Interviewer: The target is a peptidylprolyl isomerase from leotiomyceta, with this sequence: MGVTKTTHQEGSGSIPKPGQTVTIEYSGYLKDTTKPDNKGKKFDSSVGRGDFVTRIGVGQVIKGWDEGVTTMKVGEKATLDITSDYAYGERGFTGHIPPNADLIFDVELKKVQ

The starting design is a 92-residue minibinder: EKSLREIIDEIEEAADIVLEYSKNPDDEYNRNAVKQGWMKLSRDIYNILKDAERLGATEKQIKTAEKLLEDAKANPFAMSEKRTRKYLKELQ

Computed backbone of the complex, before any changes:
Amino acid sequence: MGVTKTTHQEGSGSIPKPGQTVTIEYSGYLKDTTKPDNKGKKFDSSVGRGDFVTRIGVGQVIKGWDEGVTTMKVGEKATLDITSDYAYGERGFTGHIPPNADLIFDVELKKVQ
Amino acid sequence: EKSLREIIDEIEEAADIVLEYSKNPDDEYNRNAVKQGWMKLSRDIYNILKDAERLGATEKQIKTAEKLLEDAKANPFAMSEKRTRKYLKELQ
């Protein structure tokens, strides 16, 4: 199905439109249904490093983010459950993401500008 | 906590990935590598901009980081290699 969003904290602000710049805090996990919350190995995180600032909805990030984040309000904290074809696909990213990996991202949308 | 030098080294590494893989953007693997490299590049640059005083970044390093972030944010698939290398050198 691509991406499924589960909201943990409602936002109150605007929803980003394609082409807008977002500021995001995130943690990314390989999906592992044998683990709590389906969170396997953490492969990346912005926590403690600096937020991720990017244009959204324009193919600069994985498709699951382009489609998932553009449904979030500023201030929202959510989990994005992303199938591999909306992430890094059957090839993955060598040494980082294995082939056909489904991903779980915890995401906080901090700002739209 | 990472030092300014460590963050700059990481910026160079991420920029290398973006520049290299954007040369053949028709390949899905290469596009995904650019996206991953862009995510790391954005975080590292923003880390400098957010914490510039604590990190001891000079005004020149701050301005260069801003220029690099704006270039990459505009289109990470179309960064000028010559201009990017110039910015990376100025960050040192």

Every structure and binding outcome here is predicted rather than measured.

What happens with the binder replacement Y46V?

Designer: Y46, on helix 2, rests against target D51 and V53. With valine, predicted affinity is much higher, and this design becomes the current lead. V46 touches target G50, binder N47 gains a backbone hydrogen bond with target R49, and binder K73 reaches target V53, though some contacts elsewhere go. A compact side chain probably lets the helix settle better.

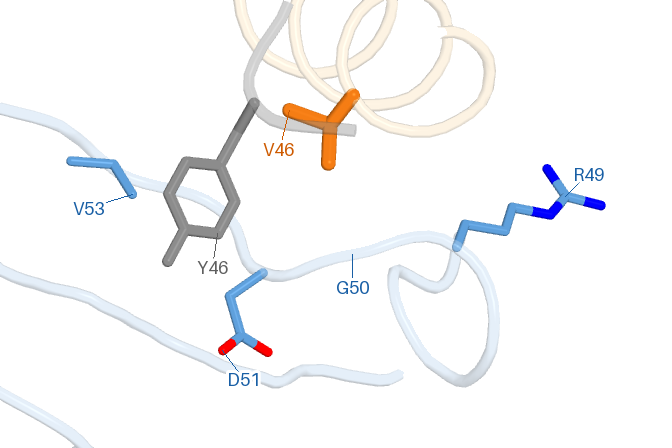
Y46V beside target R49, G50, D51 and V53, with the old side chain gray, the new one orange and target residues blue. These views use one predicted model apiece and draw its polar contacts as dashes; only those that persist from model to model count as bonds in the text.

Interviewer: What about Y29Q+P76N?

Designer: Y29, on helix 2, lies against target R91 and F93 and hydrogen-bonds to the T94 backbone; P76, in a loop, touches target Q60. The design underperforms badly in silico, with no reliable placement on the target. Losing the aromatic ring or proline's rigidity could be responsible.

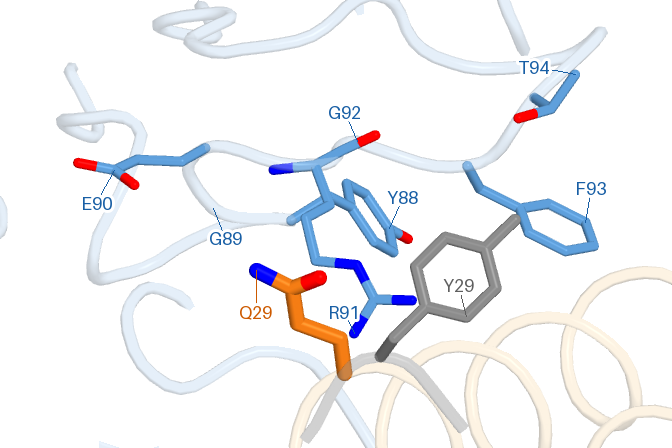
Y29Q overlaid on the current lead's pose, near target R91, F93 and T94.

Interviewer: And D27E+K35V?

Designer: Loop residue D27 forms a salt bridge with target R91, while K35 stretches from helix 2 along target Q60, V61 and I62. Predicted affinity is far lower, and the binding arrangement is uncertain. Valine may be too short, or glutamate may misplace the charge.

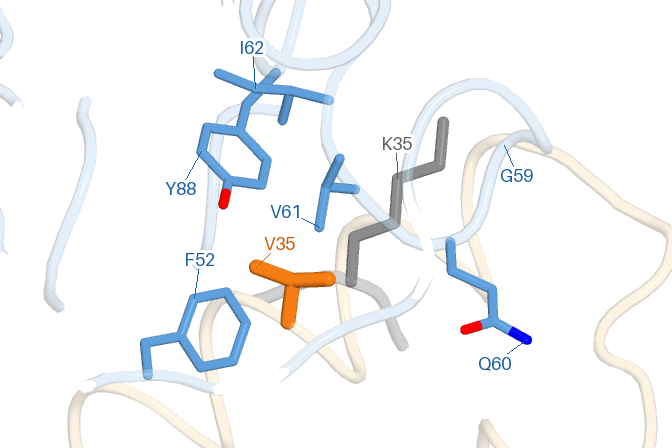
K35V beside target Q60, V61 and I62.

Interviewer: How does A33E+M39Q+R43Y fare?

Designer: All sit on helix 2. A33 touches target F93, M39 nestles among target Y26, F52 and W65, and R43 pairs with target D44. The modelled interface deteriorates severely, leaving no trustworthy contacts. Polar groups facing aromatic surfaces and a lost charge pair are both plausible causes.

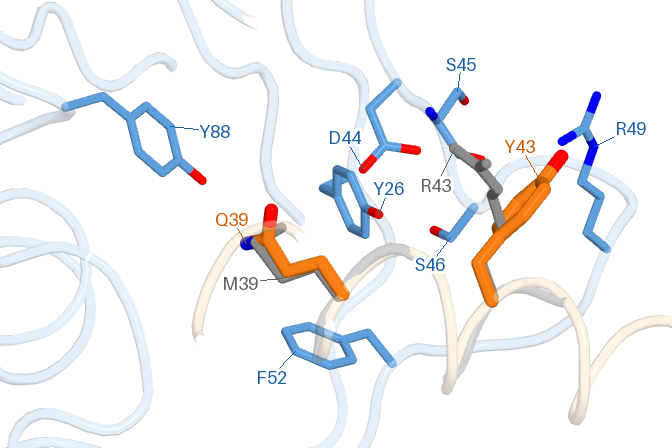
M39Q+R43Y overlaid on the current lead's pose, near target Y26, D44, R49 and F52.

Interviewer: What does Y29W+W38V+P76H do?

Designer: Y29 covers target R91 and F93, and P76 meets target Q60. W38, on helix 2, contacts target F52 and hydrogen-bonds to T54. This design underperforms by a wide margin in silico and cannot be placed confidently. Valine might leave a hollow, but the three effects are inseparable here.

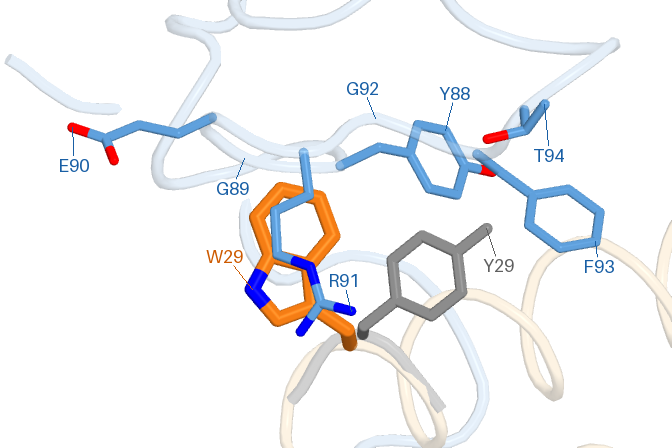
Y29W overlaid on the current lead's pose, along target Y88 through T94.

Interviewer: And K50R+A74S?

Designer: K50, on helix 2, only grazes target G48, R49 and G50; A74, on helix 3, brushes target R55 and Q60. Predicted affinity is much lower, with no dependable complex. Such light contacts don't explain so large a loss.

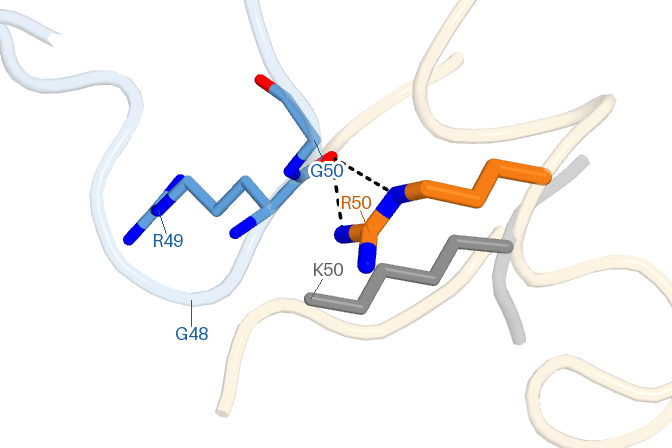
K50R beside target G48, R49 and G50.

Interviewer: What comes of N32F+V46K?

Designer: N32, on helix 2, leans on target Y88, and V46 on target G50. The modelled interface deteriorates sharply, and the binder's position becomes unclear. Both replacements add bulk, so either could crowd the target.

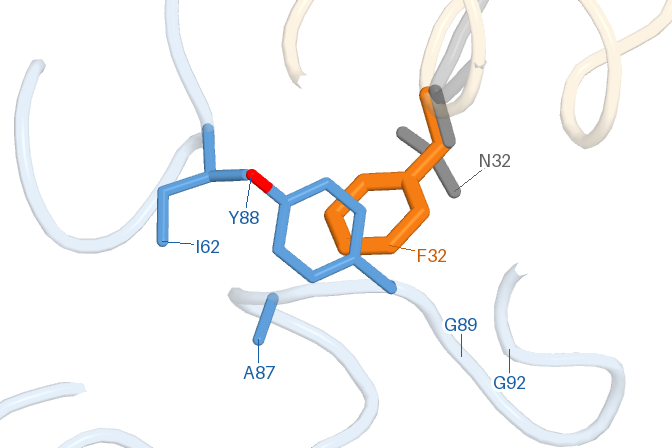
N32F overlaid on the current lead's pose, near target I62, A87 and Y88.

Interviewer: What about D27S alone?

Designer: D27 supplies the negative partner for target R91. With serine, predicted affinity is far lower, and no convincing pose emerges. Serine is short and neutral, which suggests that the salt bridge matters, although aspartate may also shape the binder's loop.

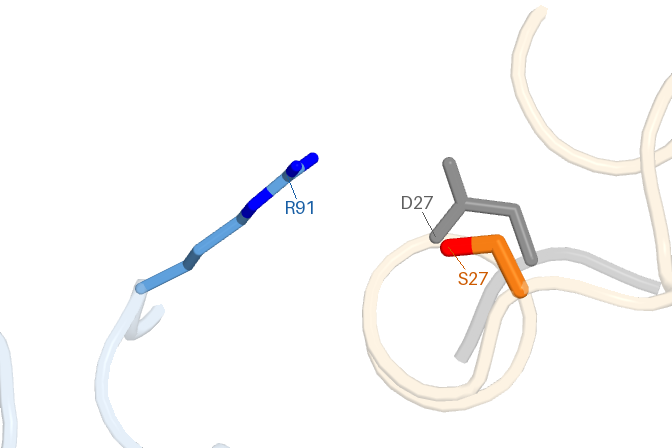
D27S beside target R91.

Interviewer: How about Y29R+R43M+K73R?

Designer: Y29 lies on target R91 and F93, R43 pairs with target D44, and K73, on helix 3, touches target V53. The design underperforms heavily in silico. R29 forms a salt bridge with target E90, M43 contacts target S46, R49, D51 and F52, and R73 stays on target V53. However, binder Y21 and A33 both lose target F93, and binder D27 loses target R91. The new charge pair apparently cannot make up for what goes.

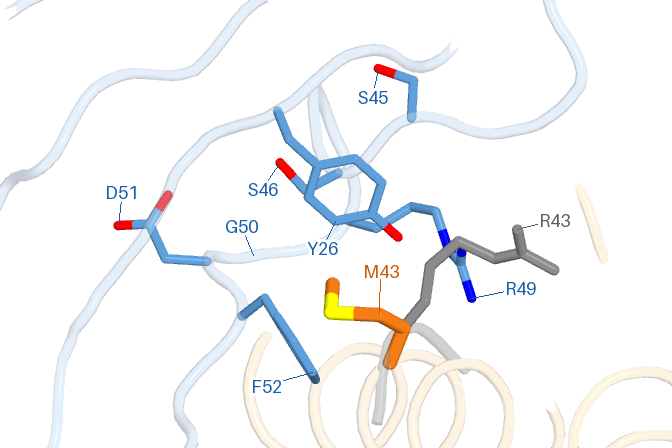
R43M among target S46, R49, D51 and F52.

Interviewer: And Y21F+K35F?

Designer: Y21 reaches from helix 1 to target F93, and K35 runs along target Q60, V61 and I62. The modelled interface deteriorates greatly, with no credible docking. A rigid ring may not fit where flexible lysine does, though the missing tyrosine hydroxyl could also count.

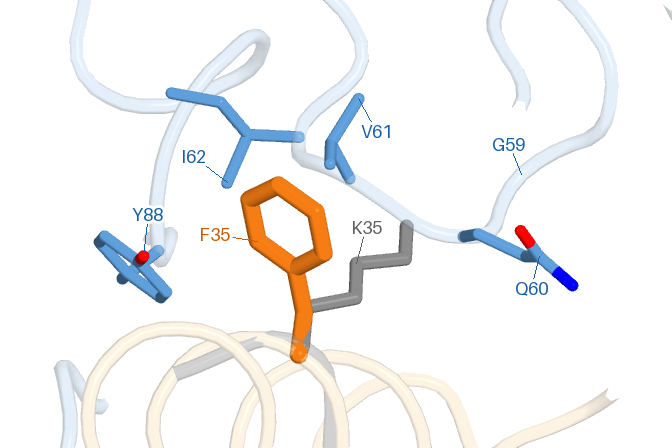
K35F overlaid on the current lead's pose, near target Q60, V61 and I62.

Interviewer: What happens with K2L+W38F?

Designer: K2, in a loop, has no consistent target contact. W38 sits on target F52 and T54, hydrogen-bonding to the latter. Predicted affinity is higher, making this the current lead. F38 contacts target F52, T54 and Q60, while L2 skims target R49. Salt bridges appear from binder E10 to target R49 and from binder K40 to target D44, though the contacts that binder N47 and K73 gained earlier go. Tryptophan's hydrogen bond seems dispensable, and removing a positive charge near target R49 may help.

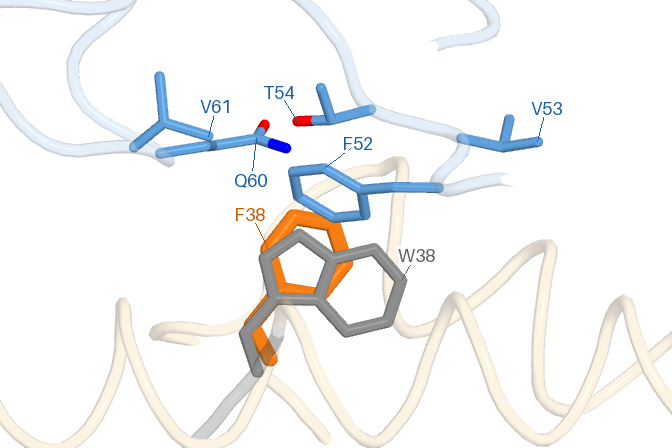
W38F beside target F52, T54 and Q60.

Interviewer: How does R43Q+N47W+A74H compare?

Designer: R43 pairs with target D44 and hydrogen-bonds to the S45 backbone. N47, on helix 2, touches target R49, and A74's backbone bonds to target R55. The design underperforms in silico. Q43 shifts to target Y26, G50 and F52, while W47 and H74 keep their positions' partners. Binder E10 also loses target R49, so the cost may lie in the missing salt bridges.

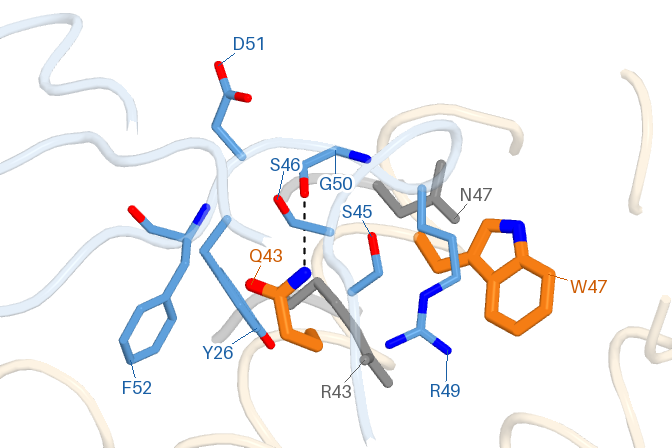
R43Q+N47W near target Y26, R49, G50 and F52.

Interviewer: What about V46E?

Designer: In the current lead, V46 fits against target G50, D51 and V53. Predicted affinity is much lower with glutamate. E46 still touches target G50 and V53, but binder K40 loses its salt bridge to target D44. A longer, negative side chain is probably unwelcome beside the target's acidic D51.

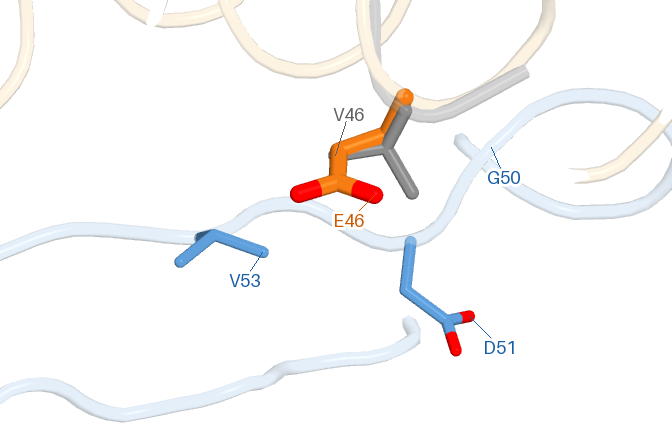
V46E beside target G50, D51 and V53.

Interviewer: And A33T+V46M+A74L?

Designer: A33 meets target F93, V46 covers target G50, D51 and V53, and A74 bonds through its backbone to target R55. The modelled interface deteriorates drastically, and its geometry is unreliable. Each replacement enlarges a small residue, so crowding is a reasonable guess.

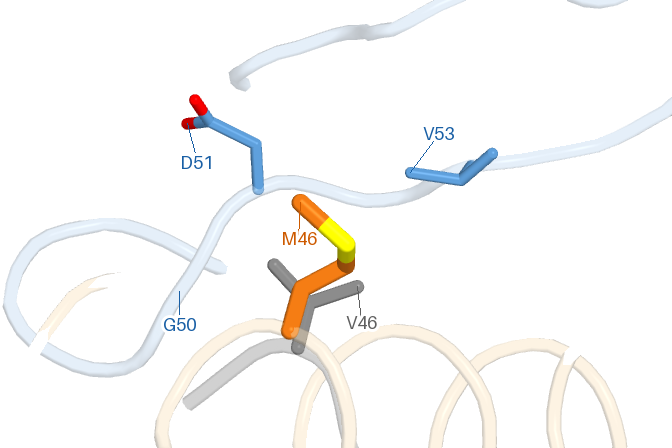
V46M beside target G50, D51 and V53.

Interviewer: What does L2V+F38L do?

Designer: L2 lightly brushes target R49, and F38 rests on target F52, T54 and Q60. Predicted affinity is lower. V2 settles against target R49, while L38 keeps target F52 and Q60 but loses T54. An aromatic ring may span this patch better, though neither replacement is isolated.

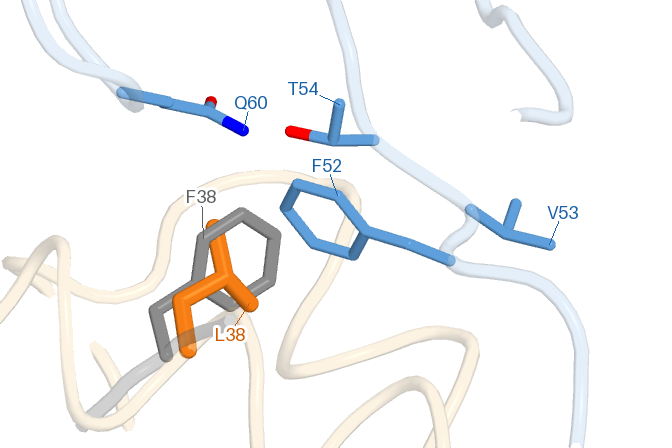
F38L beside target F52, T54 and Q60.

Interviewer: And Y29W by itself?

Designer: Y29 lies along target R91, G92 and F93, hydrogen-bonding to both the backbone and side chain of T94. Tryptophan underperforms in silico. It contacts target R91, F93 and T94 and keeps the side-chain bond, but loses the backbone bond and the G92 contact. Tyrosine's shape and hydroxyl seem better matched to this loop.

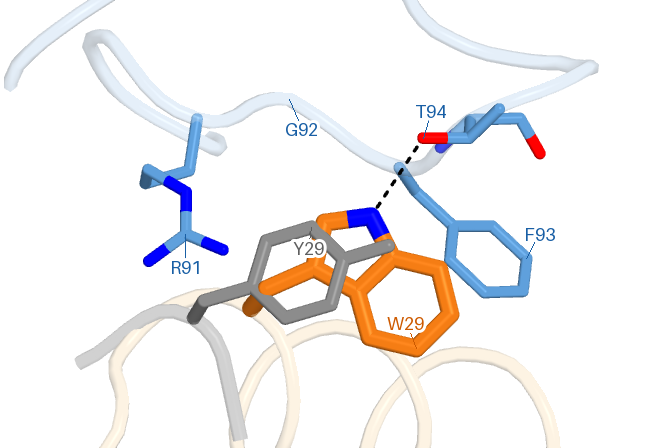
Y29W beside target R91, G92, F93 and T94.

Interviewer: How does Q36F+N47Q+K73V fare?

Designer: Q36, on helix 2, touches target Y88 and F93. N47 meets target R49, and K73's backbone bonds to target Q60. The modelled interface improves, and this becomes the current lead. F36 keeps target Y88 and F93 and adds H96 and I97. Q47 hydrogen-bonds to target R49 and touches G50, while V73 retains the backbone bond and adds target V53 and T54. Filling a largely nonpolar pocket with phenylalanine plausibly helps, but the credit belongs to the combination.

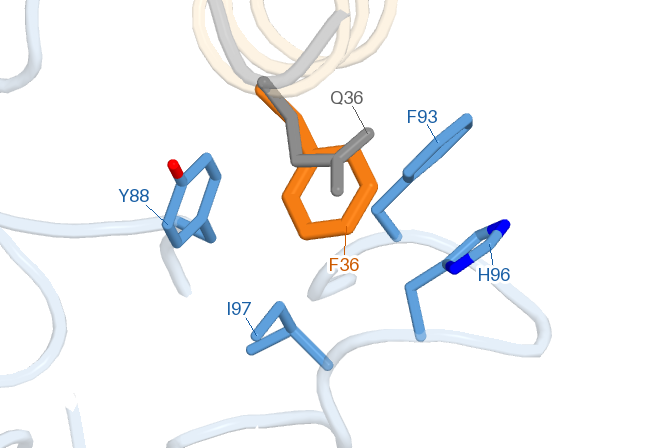
Q36F among target Y88, F93, H96 and I97.

Interviewer: What about Q47H+K50E?

Designer: Q47 hydrogen-bonds to target R49, and K50 to that residue's backbone. Predicted affinity is essentially unchanged, so the current lead stays. H47 reproduces glutamine's contacts, E50 gives up the backbone bond and sits near the like charge of target D51, and binder K35 loses target Q60. The contacts don't show why these costs are tolerated.

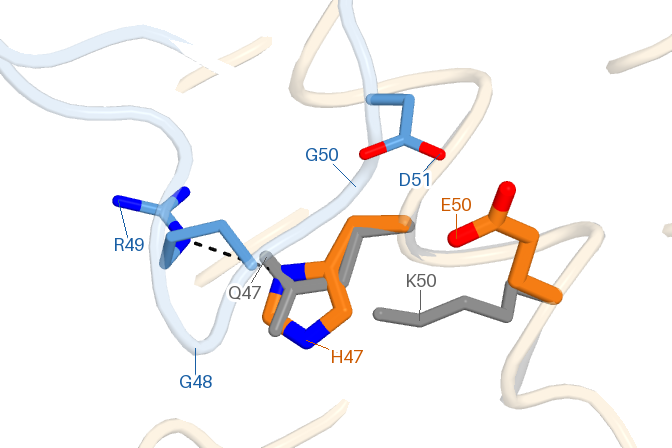
Q47H+K50E beside target G48, R49, G50 and D51.

Interviewer: Which design ranks highest overall?

Designer: The one carrying K2L+Q36F+W38F+Y46V+N47Q+K73V, whose predicted affinity is far higher than the starting design's. Its sequence is: ELSLREIIDEIEEAADIVLEYSKNPDDEYNRNAVKFGFMKLSRDIVQILKDAERLGATEKQIKTAEKLLEDAVANPFAMSEKRTRKYLKELQ

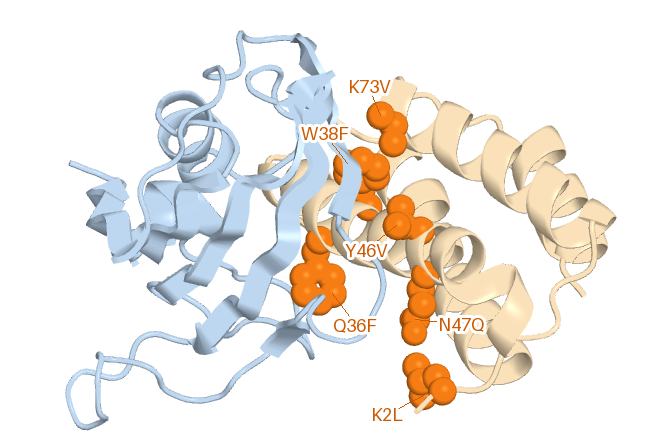
The whole final complex, with the target pale blue, the binder pale orange and side chains that differ from the start as orange spheres.

Interviewer: What does this target want from a binder?

Designer: The predictions favor a helix 2 that lays nonpolar side chains over the target's aromatic residues. Binder F36 sits among target Y88, F93, H96 and I97, binder M39 meets target Y26, F52 and W65, and binder F38 spans target F52, T54 and Q60. Binder I17, Y21 and the small A33 also surround target F93, while the long, flexible K35 follows target Q60 through I62.

Around that core, they favor matched polar groups: binder D27 for target R91, binder Y29 for target T94, binder K40 and R43 for target D44, and binder E10, D44 and Q47 for target R49. Compact valines at binder positions 46 and 73 both meet target V53.

The clearest evidence comes from single replacements, which favor aspartate over serine at 27, tyrosine over tryptophan at 29, and valine over tyrosine or glutamate at 46. Less certainly, because the replacements come in groups, the predictions argue against enlarging positions 32, 33 or 74, replacing K35 or R43, removing the ring at 38, or making 39 polar.